Target, acetone carboxylase from Actinomycetes (possibly a single domain): MPACQTRPVSDRESPAICAAKGCRAAAIWAVVWNNPKLHAPDREKVWVACDEHKQPLADHLAVRSFLKRVEPLRAAD

Starting antibody Fv, numbered sequentially along each chain: VH: QVQLVQSGAEVKKPGSSVKVSCKASGGTSEDTMTHWVRQAPGQGLEWIGRIFPESGDTNYNQKFKGRATITADKSTSTAYMELSSLRSEDTAVYYCAREDIDLGDDYDYWGQGTLVTVSS VL: QIQLTQSPSSLSASVGDRVTITCSASSSIKSLYWYQQKPGKAPKAWISYAKFLDSGVPSRFSGSGSGTDYTLTISSLQPEDFATYYCQQLSSSPDTFGGGTKVEIK

A model of the two together, with the target as the first chain:
């Protein structure tokens, strides 16, 4: 479990922490993916990512054909 | 803590096959992969292929397709790599390495290596 | 498939020296990883995504680069840094490694 991030995303919520190994930045992106050999087609797994790691994490999944989409994290709550 | 333990060193004759095992202990997820990488004496690292143990899905370096077979037994948490039609240039240390897609990791844990010697 | 060319193939340097190792890809890649290997041991993950130090890696190590050209730098070489360093790409199948750079301490 990554360490707690001190940069809040919003006033009412603890910030989600970027999923990249060793990163402690607040996540602002959802990297949505599915392993078609393991998961039902409509199942969606999510990596949360900071701005810096959004693209590297997406690329890592895309090489394996797992990437669905990248979108802003919880735009409406 | 994840640990990968491989089977012991083997000496093989040309034309034979070898099967190396890699037993994982510690937590794994459905999205864990096991990779096989070899290193000939004094040489660099060469990727052979990988398996998702949960599904049995494999992908191979084309150089080894037709000779390498990677399998997994979920009940024992063990992956296997079999290399057939051995020749002297297959002499190498064979490593298994883990990649966990859920964590966005590189190859984060490696087995101790298995020396396979092919002698004529 | 993508070839990774490391330079130099070996080097010898004194404790405290700044050491730079390069890795050049035959075509542009998105992700580059570095591994440290000591004699008789398996490789260890060292730097991910070109610049992020893996857990336990000393801060004297750094990585940089993008596209085809990447570097690993040791700002002040220590005796425990004696090892061979490999770069790796995962952007295109098959996964490929550089030929390695052996670092010897004088």
């Amino acid at each position: 479990m990554p360490a707690c991030q001190t940069r809040p995303v919003s006033d009412r919520e603890s910030p989600a922490i970027c999923a990249a190994k060793g990163c402690r930045a607040a996540a602002i992106w959802a990297v949505v993916w599915n392993n078609p050999k393991l998961h039902a087609p409509d199942r969606e797994k999510v990596w949360v990512a900071c701005d810096e790691h959004k693209q590297p994490l997406a690329d890592h999944l895309a090489v394996r054909s797992f990437l669905k989409r990248v979108e802003p994290l919880r735009a409406a709550d | 803590q994840v640990q990968l333990v491989q089977s012991g060193a083997e000496v093989k004759k040309p034309g034979s096959s070898v099967k190396v095992s890699c037993k994982a202990s510690g937590g794994t997820s459905e999205d864990t992969m096991t990779h096989w990488v070899r290193q000939a004496p004094g040489q660099g690292l060469e990727w052979i292929g990988r398996i998702f143990p949960e599904s049995g899905d494999t992908n191979y370096n084309q150089k080894f397709k037709g000779r390498a077979t990677i399998t997994a037994d979920k009940s024992t948490s063990t992956a296997y790599m079999e290399l057939s039609s051995l020749r002297s240039e297959d002499t190498a240390v064979y490593y298994c390495a883990r990649e966990d897609i859920d964590l966005g990791d590189d190859y984060d844990y490696w087995g101790q290596g298995t020396l396979v010697t092919v002698s004529s | 498939q993508i070839q990774l060319t490391q330079s130099p193939s070996s080097l010898s340097a004194s404790v405290g020296d700044r050491v730079t190792i390069t890795c050049s890809a035959s075509s542009s890649i998105k992700s580059l990883y570095w591994y440290q290997q000591k004699p008789g041991k398996a490789p260890k993950a060292w730097i991910s995504y070109a610049k992020f130090l893996d857990s336990g890696v000393p801060s004297r190590f750094s990585g940089s680069g993008s596209g085809t050209d990447y570097t690993l730098t040791i700002s002040s070489l220590q005796p425990e840094d004696f090892a061979t360093y490999y770069c790796q790409q995962l952007s295109s199948s098959p996964d490929t490694f550089g030929g390695g750079t052996k670092v010897e301490i004088k």

Every structure here is a prediction, and every binding outcome is computed from those structures rather than measured.

## Design 1: CDR-H2 and H3

The mutations are VH S55R, D57S, E99Y and G104R. VH S55 lies against target L38, D57 forms a salt bridge with target K37, E99 bonds to target H60 and R64, and G104 grazes target W47 and L57.

The design ranks worse than the start. It has no reliable pose, plausibly because it removes two salt bridges and brings arginines to an already basic surface.

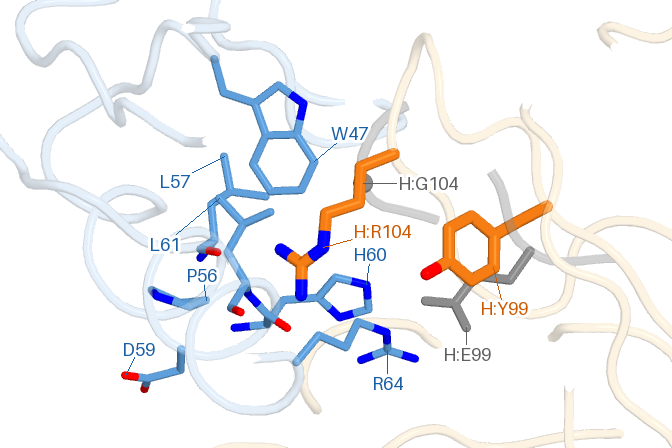
VH G104R and E99Y overlaid on the earlier pose near target W47, H60 and R64, with old side chains gray, new ones orange and target residues blue. Only one of the repeated predictions is pictured each time, with dashes for its possible hydrogen bonds; a bond that most other predictions lack is treated as absent in the text.

## Design 2: VH 52 and 101

VH F52I and I101F exchange side chains between CDR-H2 and H3. Both original residues touch target F66, and VH I101 also meets target W33 and W47.

Predicted binding is far stronger, and this becomes the running best. VH F101 keeps those contacts and a backbone hydrogen bond to target W47 while reaching target L61 and R64. VH I52 rests on target K37. The larger ring at VH 101 probably fills the aromatic patch better, though neither mutation is tested alone.

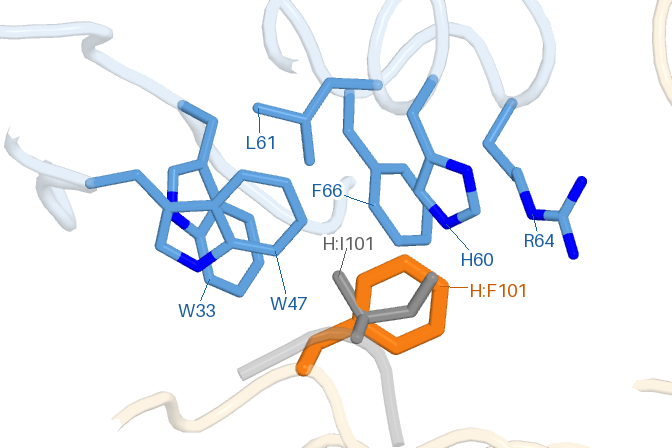
VH I101F among target W33, W47, L61, R64 and F66.

## Design 3: VL 31 and 49

VL S31N changes a residue that brushes target D59, and VL Y49A trims a ring lying across target P56, L57 and H60.

The pair ranks far worse than the running best. No dependable pose emerges; losing the tyrosine's broad contact with the target helix is the likelier cause.

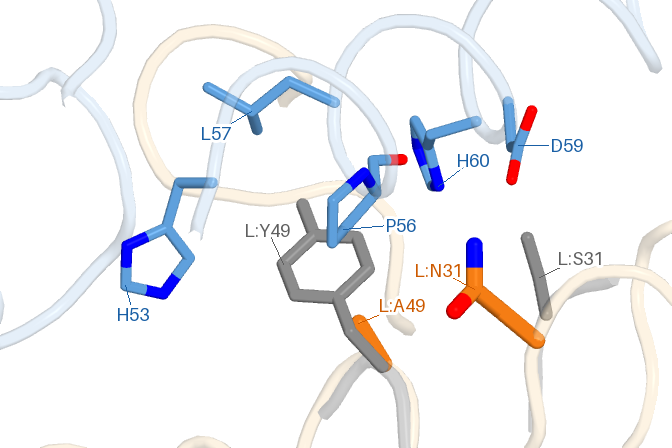
VL Y49A and S31N overlaid on the earlier pose near target P56, L57, D59 and H60.

## Design 4: CDR-H3, L2 and L3

VH Y107I accompanies VL Y49Q, F52I and L90K. VL Y49 and F52 together cover target E52, H53, P56, L57 and H60. VH Y107 only skims target K21, as VL L90 does target H60, V63 and R64.

These mutations are predicted to impair binding greatly. The antibody sits differently, with VL Q49 and I52 at target V46 and V48 and the other new residues making no lasting contact. This suggests that the CDR-L2 rings help set its orientation.

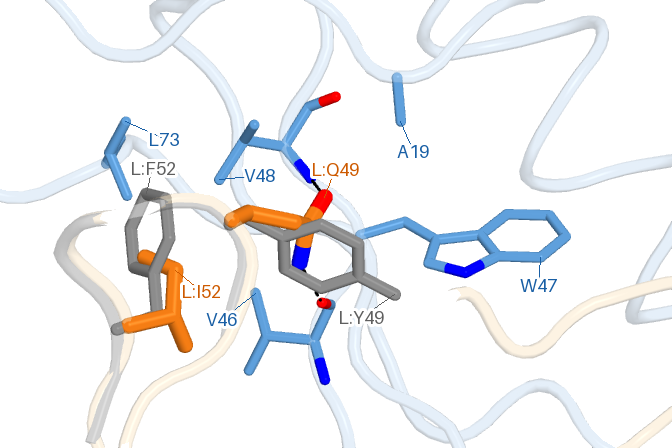
VL Y49Q and F52I near target V46 and V48, with the previous binder overlaid on the new pose.

## Design 5: CDR-H3 and L1

This design combines VH F101Y, D102E and D108E with VL K30Y. VH F101 occupies the aromatic patch, the two aspartates pair with target K45 and K21, and VL K30 touches target D59.

Predicted binding is much weaker. The complex cannot be placed with confidence. A hydroxyl may be costly to bury in the patch, or the longer acids may misalign their salt bridges.

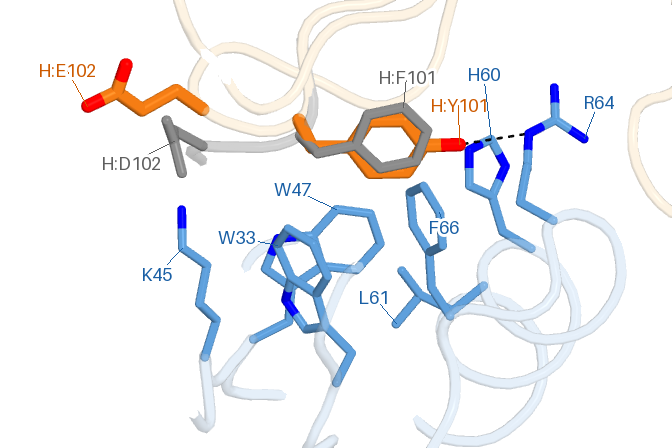
VH F101Y and D102E with target W33, K45, W47 and F66.

## Design 6: VH 55 and 57

VH S55L and D57T replace two partners of target K37: the serine bonds to its backbone, and the aspartate pairs with its charge.

The result ranks far worse. No convincing pose is found. Leucine has no hydroxyl and threonine no charge, so the hold on target K37 is probably lost.

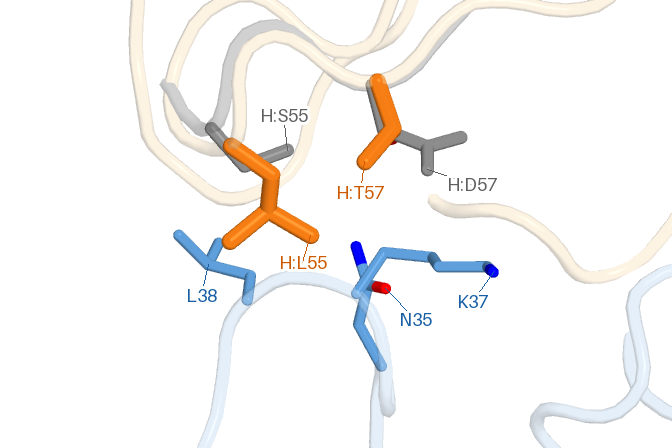
VH S55L and D57T overlaid on the earlier pose beside target N35, K37 and L38.

## Design 7: VH loops and CDR-L1

VH M33F, E54R and D102N alter residues that contact target F66, L38 and K45, respectively. VL Y33F changes a tyrosine hydrogen-bonded to target H60.

Together they are predicted to impair binding severely. The pose is uncertain, but removing two acids and adding an arginine likely suits this basic site poorly.

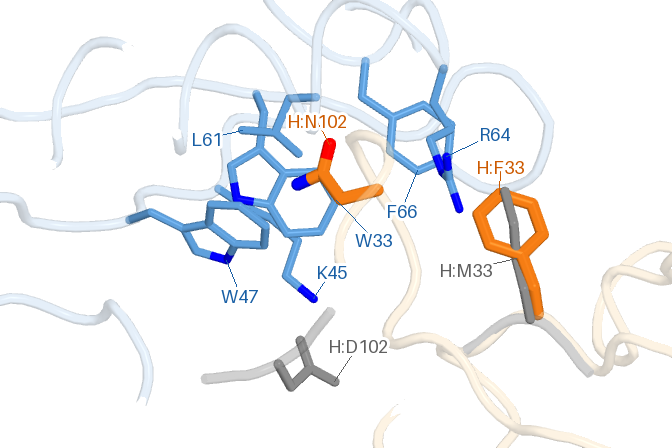
VH D102N and M33F overlaid on the earlier pose near target K45, R64 and F66.

## Design 8: VH 103 and VL 90

VH L103Y and VL L90F make two leucines aromatic. The first has no consistent partner, while the second lightly touches target H60, V63 and R64.

Predicted binding is weaker. VL F90 settles against target H60, but VH Y103 merely brushes the target, and VH E30 loses target L38, H39 and K45. The added bulk may shift the antibody enough to loosen CDR-H1.

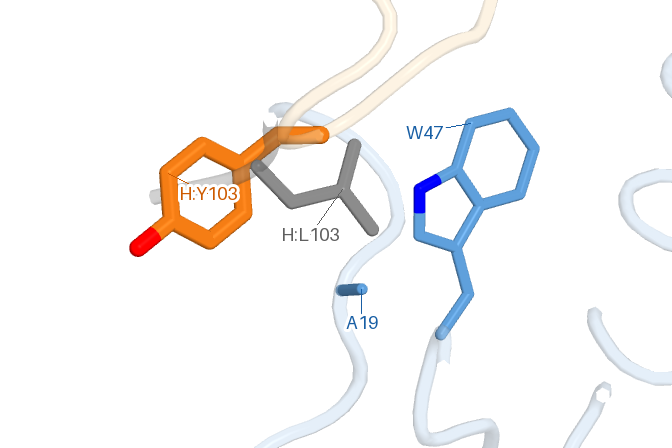
VH L103Y beside target A19 and W47.

## Design 9: VH 103 and VL 33

VH L103F changes the same unengaged leucine, and VL Y33H replaces a hydrogen-bond partner of target H60.

This ranks worse than the running best. VL H33 loses that bond, VH F103 makes only glancing contact, and VH E30 again leaves target L38 and H39. A ring at VH 103 may be the shared problem.

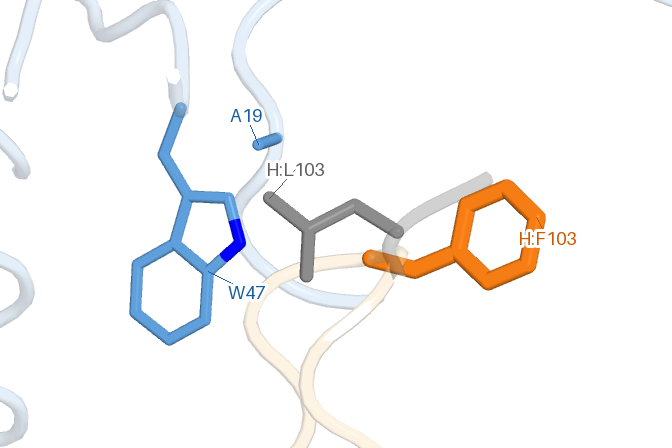
VH L103F beside target A19 and W47.

## Design 10: VH 103 and VL 52

VH L103N makes that leucine polar, while VL F52H changes the ring resting on target E52, H53 and P56.

The pair is predicted to improve binding and is carried forward. VL H52 touches target G22, C23 and H53, bonding to the backbone of the glycine. VH N103 makes little contact, but neighboring VH G104 gains a backbone hydrogen bond with target A19. These bonds may outweigh the losses, which include the salt bridge from VH D102 to target K45.

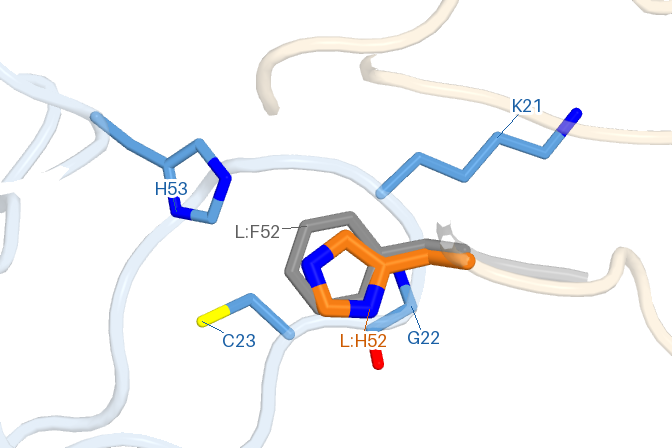
VL F52H near target G22, C23 and H53, with the previous binder overlaid on the new pose.

## Design 11: CDR-H3

The mutations are VH F101L, N103L, G104P and D105S. VH F101 fills the aromatic patch and G104 bonds to target A19, whereas the other two touch the target only lightly.

The design ranks worse. VH L101 falls short of target L61 and R64, and VH P104 rests on target A19, W47 and L57 without the backbone bond. Reduced filling at VH 101 is a plausible cause, consistent with design 2.

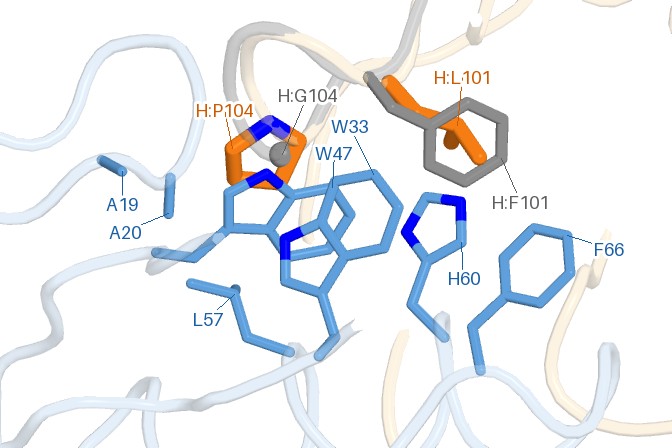
VH F101L and G104P with target A19, W33, W47, L57 and F66.

## Design 12: VH 105 and VL 52

VH D105S removes an acid grazing target K21 and H60. VL H52F restores phenylalanine where histidine meets target G22, C23 and H53.

Predicted binding is weaker than for the running best. VH S105 bonds to target H60 through its backbone, and VL F52 returns to target E52 and H53. Losing the bond to target G22, or the charge near target K21, may matter in this background.

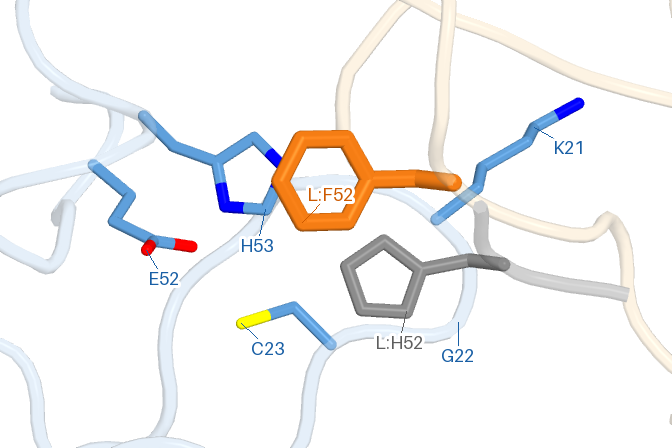
VL H52F with target G22, C23, E52 and H53.

## Design 13: VH 104 and three VL sites

VH G104V joins VL S31V, S48Y and H52F. VH G104 and VL H52 bond to the target backbone at A19 and G22. VL S31 skims target P56, and framework residue VL S48 touches target K21.

The combination ranks better and becomes the running best. VH V104 lies against target A19 and W47, VL V31 meets target D59 and V63, and VL Y48 adds a bond to the backbone of target K21. VL F52 covers target E52, H53 and P56. Because design 12 also carries VL H52F, the gain more likely comes from the other three, enlarged side chains.

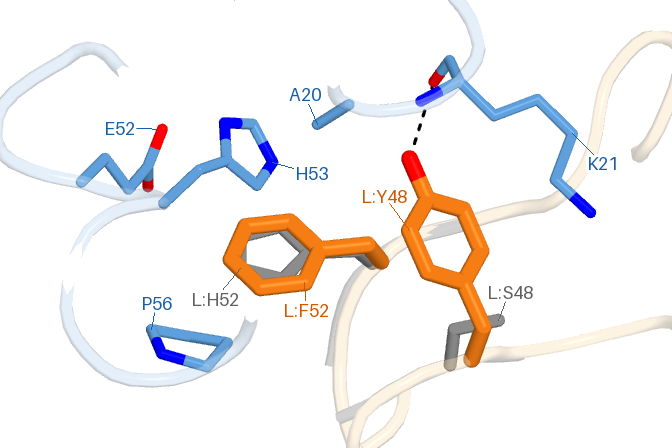
VL H52F and S48Y near target K21, E52, H53 and P56, with the previous binder overlaid on the new pose.

## Design 14: CDR-H1, H2 and L1

VH S29F, M33L and S55T come with VL K30G. VH S29 has no regular partner, M33 touches target R64 and F66, and S55 engages target K37 and L38. VL K30 rests on target D59.

Predicted binding is far weaker. VH F29 stays unengaged and VH L33 keeps both partners. However, VH T55 lacks the bond to the target K37 backbone, VL G30 leaves target D59, and VH D31 loses its bonds to target N35 and H39. These losses may add up, though none clearly explains so large a drop.

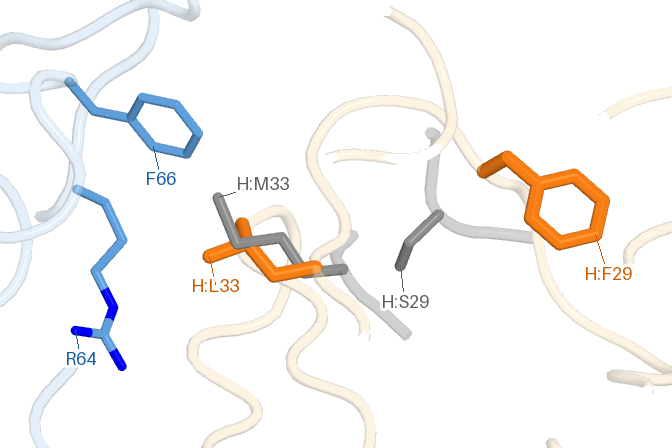
VH M33L and S29F with target R64 and F66.

## Design 15: VH 103 and 106

VH N103L changes a residue without stable contacts, and VH D106P replaces one hydrogen-bonded to target H60.

The design ranks about the same, so the running best stays. VH L103 remains unengaged and VH P106 only brushes target H60, suggesting that the bond is dispensable.

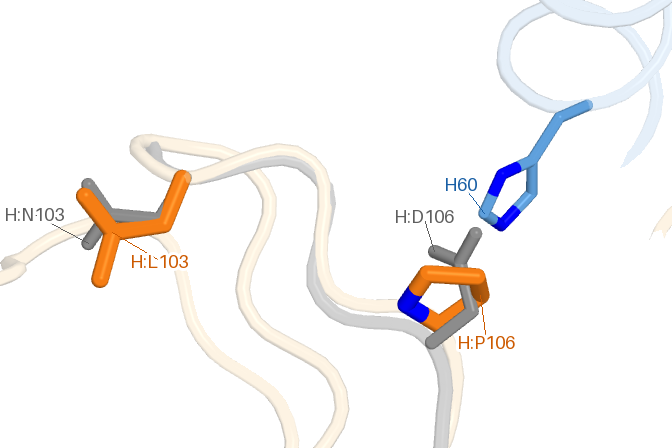
VH D106P and N103L with target H60.

## Design 16: VH 106 and 107

VH D106A shortens the same partner of target H60, while VH Y107F changes a tyrosine grazing target R64.

Predicted binding is essentially unchanged, and neither mutation is kept. Both new residues touch those partners only faintly, so the carboxylate and hydroxyl probably contribute little.

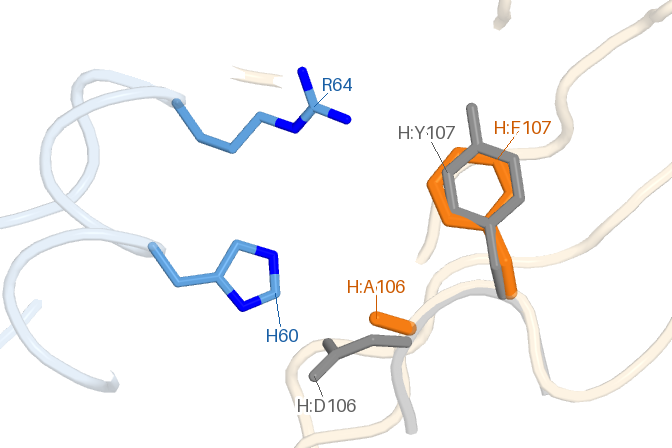
VH D106A and Y107F with target H60 and R64.

## What the predictions favor

Design 13 is the overall best and ranks far better than the start. It carries VH F52I, I101F, L103N and G104V, plus VL S31V and S48Y.

Final sequence: VH: QVQLVQSGAEVKKPGSSVKVSCKASGGTSEDTMTHWVRQAPGQGLEWIGRIIPESGDTNYNQKFKGRATITADKSTSTAYMELSSLRSEDTAVYYCAREDFDNVDDYDYWGQGTLVTVSS VL: QIQLTQSPSSLSASVGDRVTITCSASSSIKVLYWYQQKPGKAPKAWIYYAKFLDSGVPSRFSGSGSGTDYTLTISSLQPEDFATYYCQQLSSSPDTFGGGTKVEIK

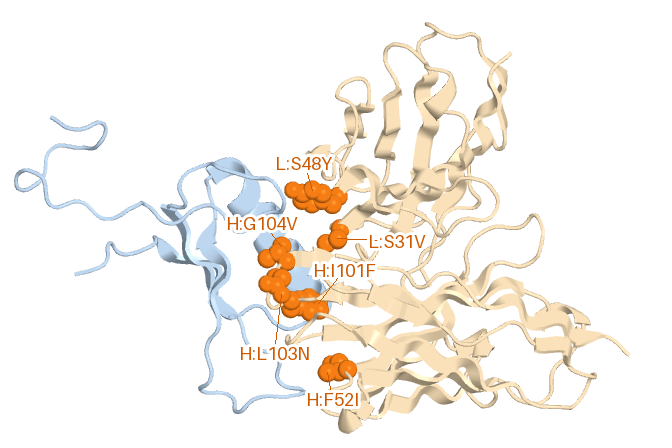
The whole final complex, with the target pale blue, the binder pale orange and side chains that differ from the start as orange spheres.

Because mutations are tested in groups, preferences at single positions are inferences. The predictions favor phenylalanine at VH 101 against target W33, W47 and F66, with tyrosine at VL 49 and a ring at VL 52 along the neighboring helix. Valines at VH 104 and VL 31 and tyrosine at VL 48 extend the packing.

Around this core, they favor acids facing the target's basic residues: VH E30, D31 and D102 near target R43 and K45, VH D57 at target K37, VH E99 at target R64, and VH D108 at target K21. Serine at VH 55 adds a hydrogen bond to the target backbone.

VH 106 tolerates proline or alanine, and VH 107 tolerates phenylalanine. The predictions disfavor rings at VH 103, loss of the VL Y49 ring, replacement of VH F101 or S55, and exchanging the salt-bridging acids for neutral residues while adding arginines.